Changes to a nanobody against a Clostridium helix-turn-helix domain protein

The target was a helix-turn-helix domain protein from Clostridium.

Target sequence: MKLCRNLFGDIIKNKRVILNLSQEELVAKLNLLGLEINQSDLSRIESLKRPLYDYELYCFCKILDINIDQFISYDMTTLLSEITMK

Starting nanobody, numbered sequentially: EVQLQESGGGLVQAGGSLRLSCAASGSISSALQLGWYRQAPGKQREVVAVILGPTEKNYVDSVKGRFTISRDNAKNTVYLQMNSLKPEDTAVYYCNVLFFGYSVSREWGKGTLVTVSS

The predicted pose of the binder on its target:
């Protein structure tokens, strides 16, 4: 069983690349906000191999100018039904 | 599961135009992200243009002003209009849809080859 614990990793990678930021540069910006992660953490976040926590997502959205409001109306019931059935 | 098929690639001279299409087998109206990516020989696949959420369009600098991403939800199709093509645009172009639902999934097509001659 594999529950998706990282919904935004691919979006984060694309925003970083479009903004011409290296992983090291993005890590530096996150560390300045007080988020203690390294390049290996970021690589795993972007490849969906690591959970993405709500406080981490907040930092990414602030640095990368991601407007999360646009996703509020999306339906999450399919994801939740998979958890319930397992 | 949504399947994707790209079309519209071909051989074109520098300065020319092509329009790529990506037909999806199901609805794309609630996709988290729609994207065009490309892979040149010997290189890794790279993002070219995306629609994030319903309307936000983002482009890598190398294609800004020349390429336009768009969607037609009624036809479940994503487009990439490519103008002022350069030899450096030569690559296999892939569309990708990122869904928020059953799970976050990245659906890839088989790709369409674009060759730009000098």
């Amino acid at each position: 069983m594999k529950l998706c614990r990282n919904l935004f990793g691919d979006i984060i990678k694309n925003k970083r690349v479009i903004l011409n930021l290296s992983q090291e540069e993005l890590v530096a910006k996150l560390n300045l906000l007080g988020l203690e992660i390294n390049q290996s953490d970021l690589s795993r976040i972007e490849s969906l191999k690591r959970p993405l926590y709500d406080y981490e997502l907040y930092c990414f959205c602030k640095i990368l100018d991601i407007n999360i409001d646009q996703f509020i109306s999306y339906d999450m019931t399919t994801l939740l039904s998979e958890i319930t059935m397992k | 599961e949504v399947q994707l098929q790209e079309s519209g690639g071909g051989l074109v001279q520098a300065g020319g135009s092509l329009r790529l299409s990506c037909a999806a087998s199901g609805s794309i109206s609630s996709a988290l992200q729609l994207g065009w990516y490309r892979q040149a020989p010997g290189k890794q696949r790279e993002v070219v243009a995306v629609i994030l959420g319903p309307t936000e369009k983002n482009y890598v600098d190398s294609v800004k002003g020349r390429f336009t991403i768009s969607r037609d939800n009624a036809k479940n199709t994503v487009y990439l209009q490519m103008n002022s093509l350069k030899p450096e645009d030569t690559a296999v172009y892939y569309c990708n849809v990122l869904f928020f639902g059953y799970s976050v999934s990245r659906e890839w097509g088989k790709g369409t080859l674009v060759t730009v001659s000098s």

All structures and effects on binding came from computational predictions of the complex, and none was measured.

Computationally, the round one binder, carrying L32->V, L52->Y and Y59->D, bound less well than its parent, the starting design. In CDR1, the shorter V32 kept target F71 but no longer reached target Y74. In CDR2, Y52 added contact with target K15, while position 59 stayed peripheral. Reduced packing against the target's aromatic rings may have contributed.

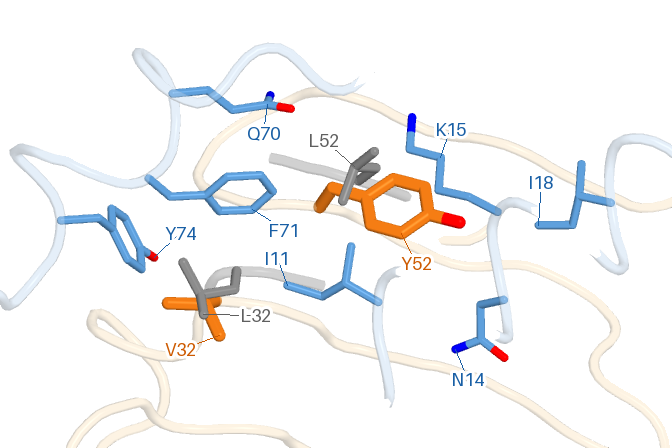
L52->Y and L32->V near target I11, K15, F71 and Y74, with old side chains gray, new ones orange and target residues blue. Each close-up shows one of several predicted models, with close polar atoms joined by dashes; the text counts only contacts that most of the models share.

With A31->V, L32->D and G53->D in round two, predicted binding worsened sharply. No reliable pose emerged, but placing two carboxylates beside target F71 and Y74 would plausibly be costly, since charges resist burial.

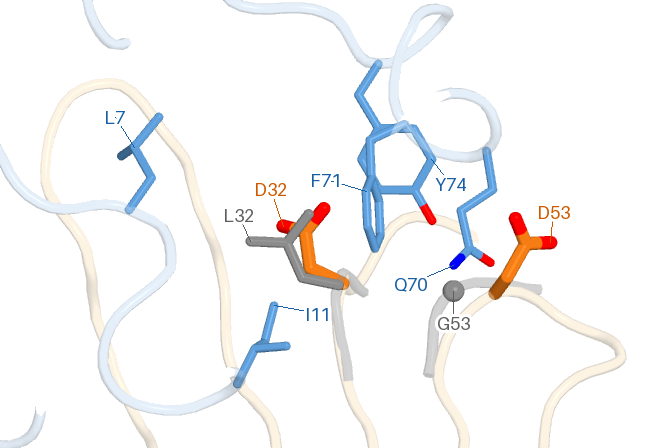
L32->D and G53->D, laid onto the parent's pose, near target I11, F71 and Y74.

Introducing Q33->K, L52->N and Y102->Q in round three greatly lowered predicted affinity, and the binder could not be placed with confidence. In the parent, Q33 had hydrogen-bonded to target D10 and N14, L52 had covered target I11 and F71, and Y102 in CDR3 had bonded to target E82. Disturbing any of these could have mattered.

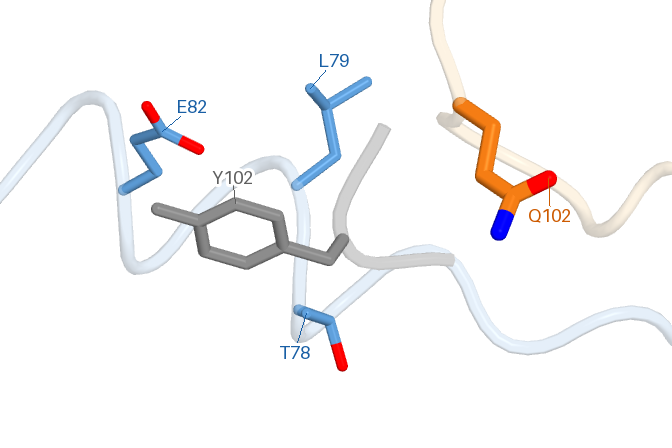
Y102->Q, laid onto the parent's pose, near target T78, L79 and E82.

Round four made L32->M, Q33->Y and G53->L, and computed affinity fell steeply. The pose was too uncertain to supply contacts, though bulkier residues at 33 and 53 might have crowded the interface.

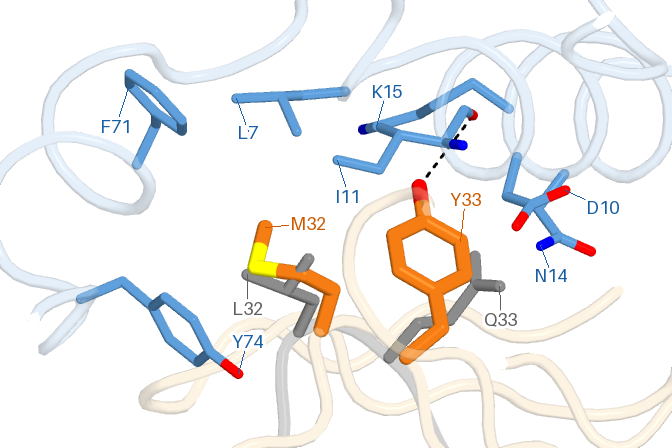
L32->M and Q33->Y near target D10, I11, N14 and F71.

The L52->I, T55->D and L98->R variant of round five was predicted to bind better and became the parent. In CDR3, L98 had rested against target I11, whereas R98 formed a salt bridge with target D10 and a hydrogen bond to the backbone of target L7. Arginine's reach and charge probably helped, although the changes were not separated. I52 moved from target I11 and F71 to K15, and D55 found no consistent partner.

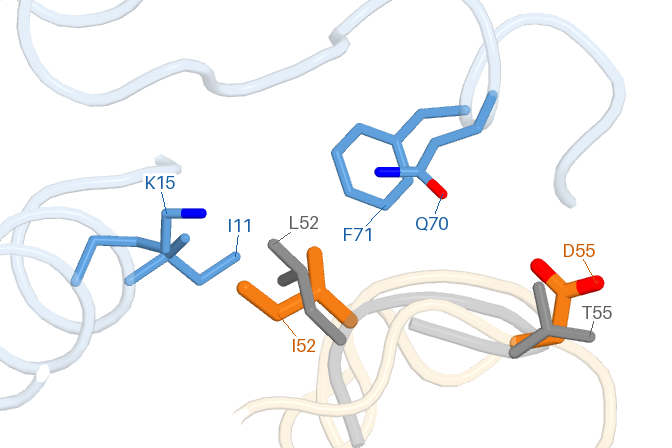
L52->I and T55->D near target I11, K15, Q70 and F71.

Round six tried S30->A, V50->L and G101->E; modelled binding dropped. A30 largely gave up serine's contact with target Y74. L50 met target N14, but framework V47 lost that contact. E101 reached target T78 while bringing its negative charge near target E82, a possible source of repulsion.

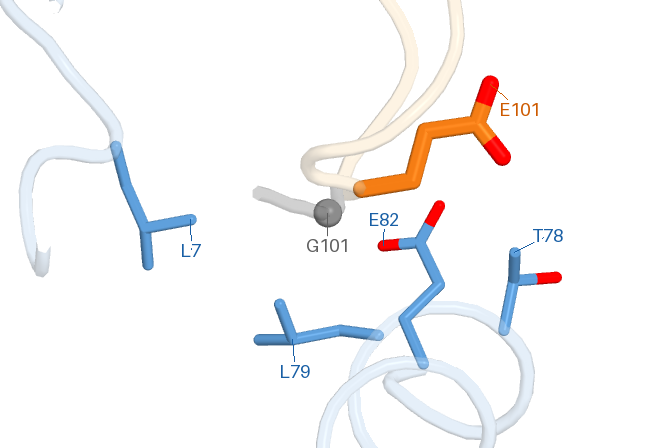
G101->E near target T78, L79 and E82.

In the round seven prediction, the binder carrying Q33->Y, P54->A and Y102->P compared unfavorably with the parent. Binder positions 33 and 37 both lost their hydrogen bonds to target N14. P102 touched only target M1, where tyrosine had spanned target R5, N6, L7 and L79. New backbone bonding between A54 and target Q70 apparently did not compensate.

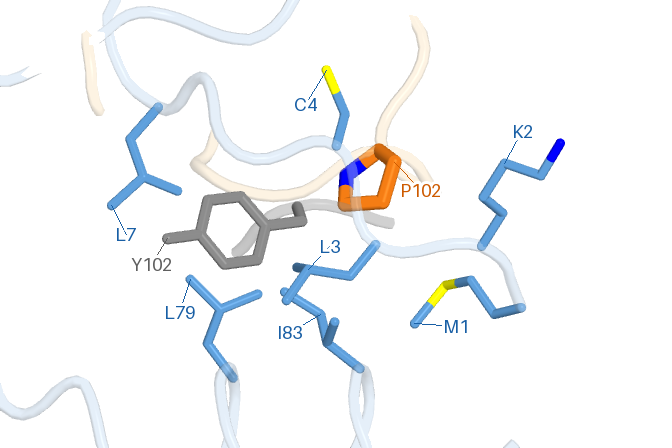
Y102->P near target M1, L7 and L79.

With S30->P, G53->A and Y59->R in round eight, predicted binding became much worse. The contacts did not explain this: P30 and A53 gained backbone hydrogen bonds to target Y74 and Q70, respectively, and position 59 still only grazed target I18.

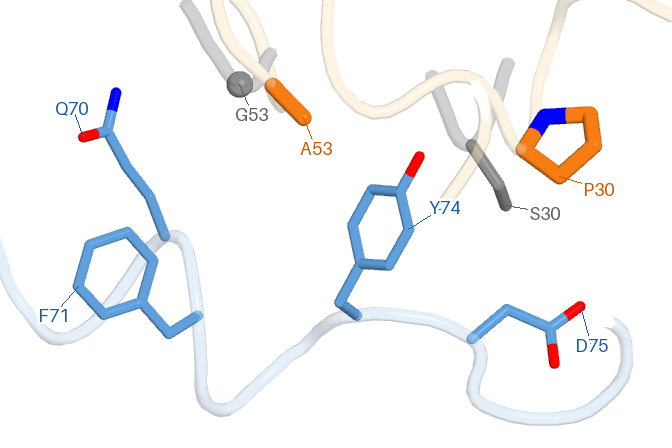
G53->A and S30->P near target Q70, F71 and Y74.

Introducing A31->I, Q33->L and P54->S in round nine cut predicted affinity severely. L33 lay against target N14 but could not replace glutamine's hydrogen bond, and framework Y37 lost its bond to the same residue. S54 also loosened the contact with target Q70. Depriving the target's N14 amide of partners may have outweighed the new backbone bond from I31 to target Y74.

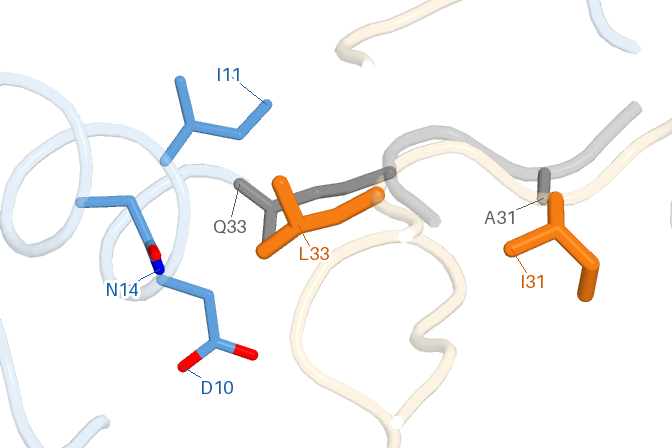
Q33->L and A31->I near target D10, I11 and N14.

Round ten made A31->I, G53->S and Y102->M, and computed affinity was far lower. The changes enlarged two small residues beside target Y74 and removed a broadly contacting ring, but without a dependable pose the cause stayed unclear.

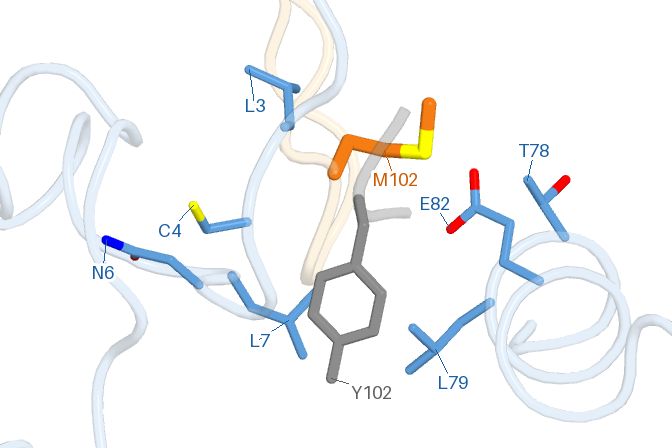
Y102->M, laid onto the parent's pose, near target N6, L7, L79 and E82.

The I52->L, G101->D and Y102->I variant of round eleven was predicted to bind about as well as the parent, which was retained. L52 regained target I11 and F71, while D101 approached the like-charged target E82 and I102 made no lasting contact. Gains and losses may have cancelled, and tyrosine at 102 was evidently not indispensable.

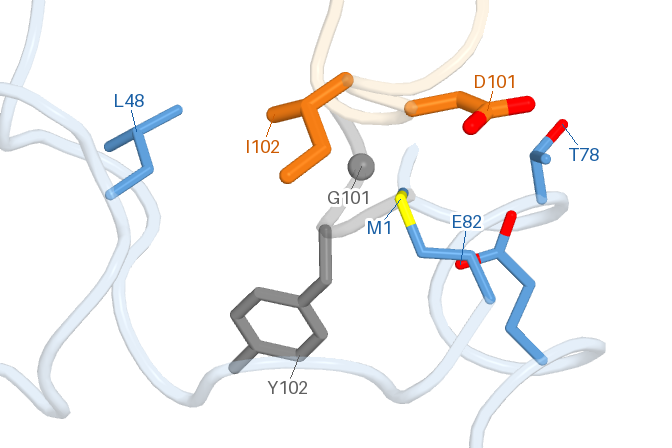
Y102->I and G101->D near target T78 and E82, with the parent laid onto the new pose.

Round twelve tried S30->N, L32->I and P54->K; modelled binding rose, and this became the parent. L32 had by then been touching only target F71, whereas I32 contacted target I11, F71 and Y74, suggesting that its branching suited this hydrophobic patch. Position 30 moved from target Y74 to D75, and K54 exchanged proline's contact with target Q70 for a backbone hydrogen bond to target Y74.

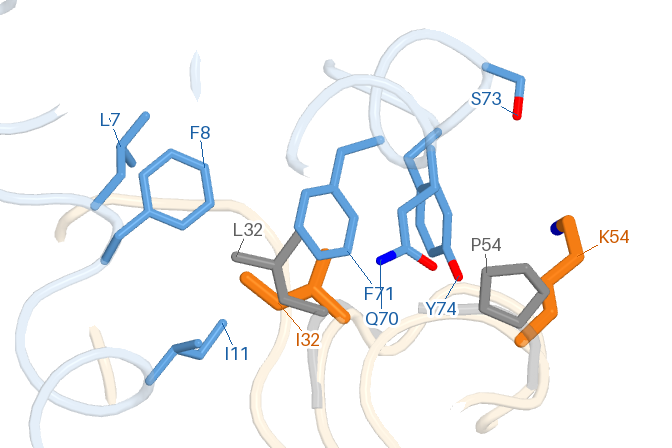
L32->I and P54->K near target I11, Q70, F71 and Y74.

Computationally, the round thirteen binder, carrying A31->L, I32->Y and R106->V, bound far less well than the parent. Y32 reached target D10 and N14, the pose shifted, and framework Y37 and V47 both lost target N14. The large ring may have won its hydrogen bonds at the expense of the overall fit. Position 106 had no stable contact before or after.

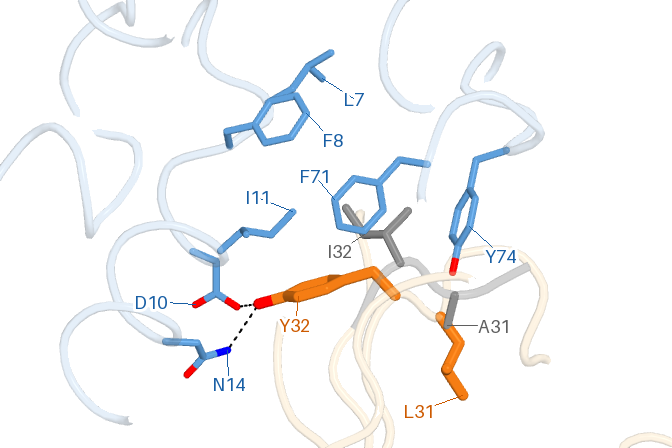
I32->Y and A31->L near target D10, I11, N14 and Y74.

With I32->L, R98->L and S103->R in round fourteen, predicted binding weakened. L32 retained only target F71, and L98 gave up the salt bridge to target D10 and the bond to target L7. R103 lost serine's hydrogen bonds to target E82 despite its complementary charge. The result was consistent with I32 and R98 being useful, without isolating either.

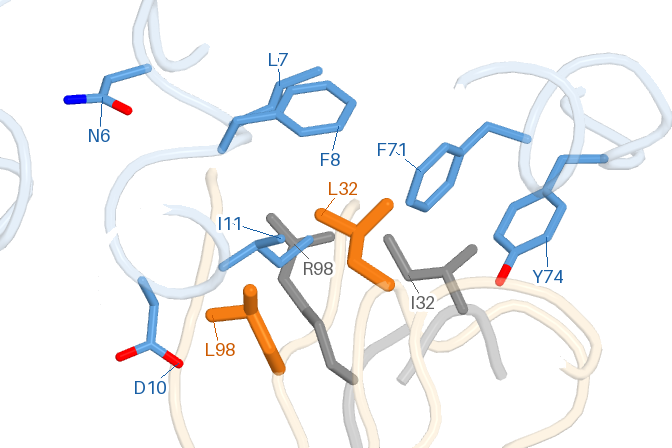
I32->L and R98->L near target L7, D10, I11 and F71.

Introducing S29->G, I52->P and Y102->L in round fifteen lowered predicted affinity greatly. P52 lost isoleucine's contact with target K15, and the salt bridge from binder E56 to that lysine disappeared too, so proline may have distorted CDR2. L102 preserved much of tyrosine's packing, and position 29 remained without a steady partner.

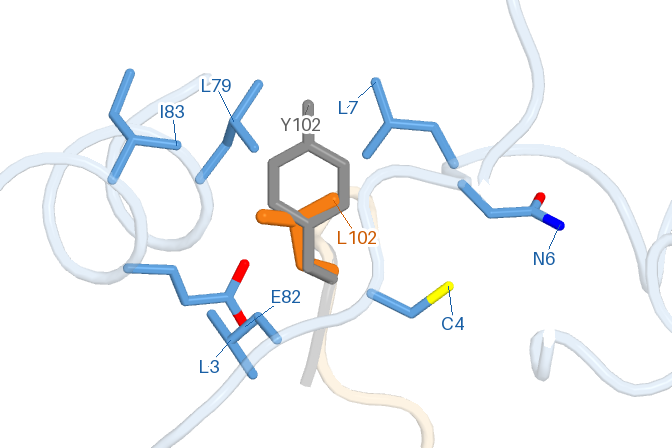
Y102->L near target L3, L7, L79 and E82.

Round sixteen made I52->V, E56->D and Y102->G, and computed affinity declined. V52 contacted target I11 and F71, and D56 kept the salt bridge to target K15. The likelier cost lay in CDR3, where G102 shed all of tyrosine's packing and neighboring S103 lost its bonds to target E82.

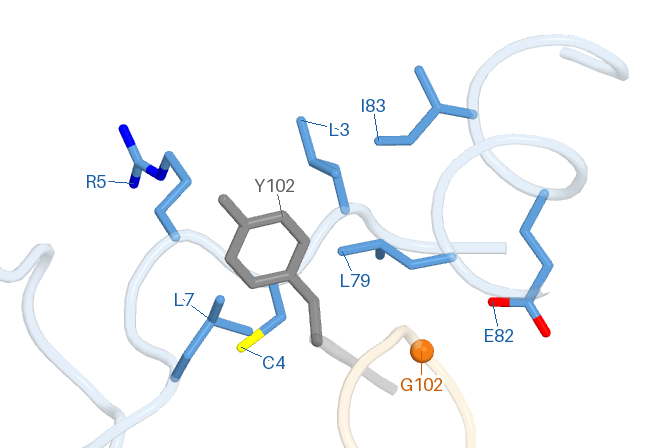
Y102->G near target L3, R5, L7, L79 and E82.

The G53->I, E56->Q and F100->L variant of round seventeen was predicted to bind better and became the parent. Where glycine had only brushed the surface, I53 nestled against target F8, I11, I68, Q70 and F71. Q56 traded the salt bridge for a hydrogen bond to the backbone of target N67, and position 100 moved from target F8 and M76 to L7, F71 and Y74. Fuller coverage of the hydrophobic patch was a plausible reason, though I53 may have depended on its companion changes.

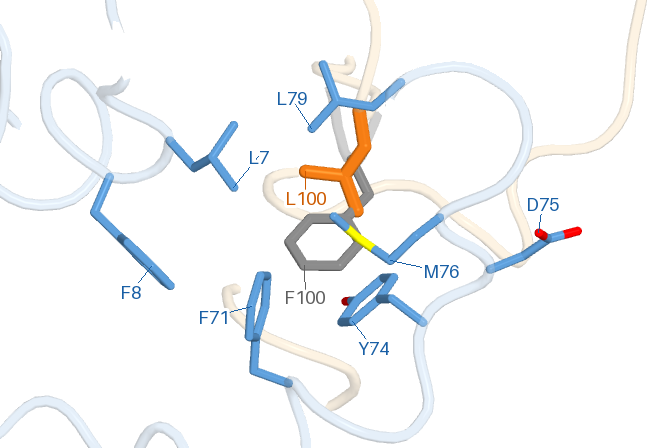
F100->L near target L7, F8, F71, Y74 and M76.

The best design combined the changes from rounds five, twelve and seventeen. It was predicted to bind far better than the starting nanobody, with a confidently modelled interface.

Final sequence: EVQLQESGGGLVQAGGSLRLSCAASGSISNAIQLGWYRQAPGKQREVVAVIIIKDQKNYVDSVKGRFTISRDNAKNTVYLQMNSLKPEDTAVYYCNVRFLGYSVSREWGKGTLVTVSS

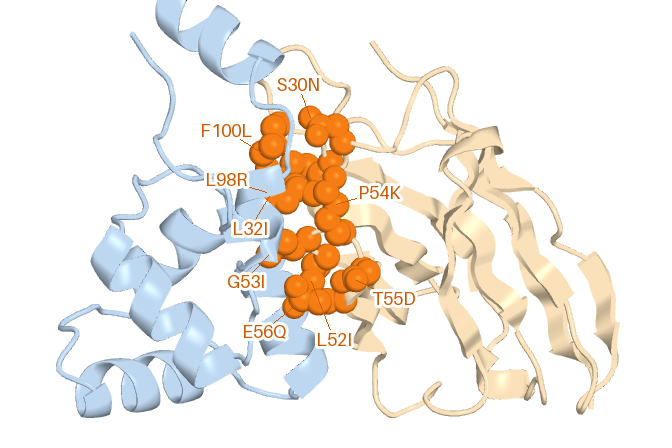
The whole final complex, with the target pale blue, the binder pale orange and side chains differing from the start as orange spheres.

Overall, the predictions favored branched hydrophobic side chains at binder positions 32, 52, 53 and 100, covering the patch around target L7, F8, I11, F71 and Y74. The best combination had isoleucine at the first three and leucine at the last. Beside this patch, they favored polar partners: binder Q33 and Y37 for target N14, binder R98 for target D10, and backbone bonds from binder 31 and 54 to target Y74.

The predictions disfavored variants that replaced binder Q33 or put valine, aspartate, methionine or tyrosine at 32, or proline, asparagine or tyrosine at 52. Position 53 appeared sensitive to shape or context, since variants with alanine, serine, aspartate and even leucine all fared far worse. Tyrosine was the safer choice at 102, and acids at 101, near target E82, never accompanied a gain. Because every round combined changes, these preferences for individual positions remained inferences.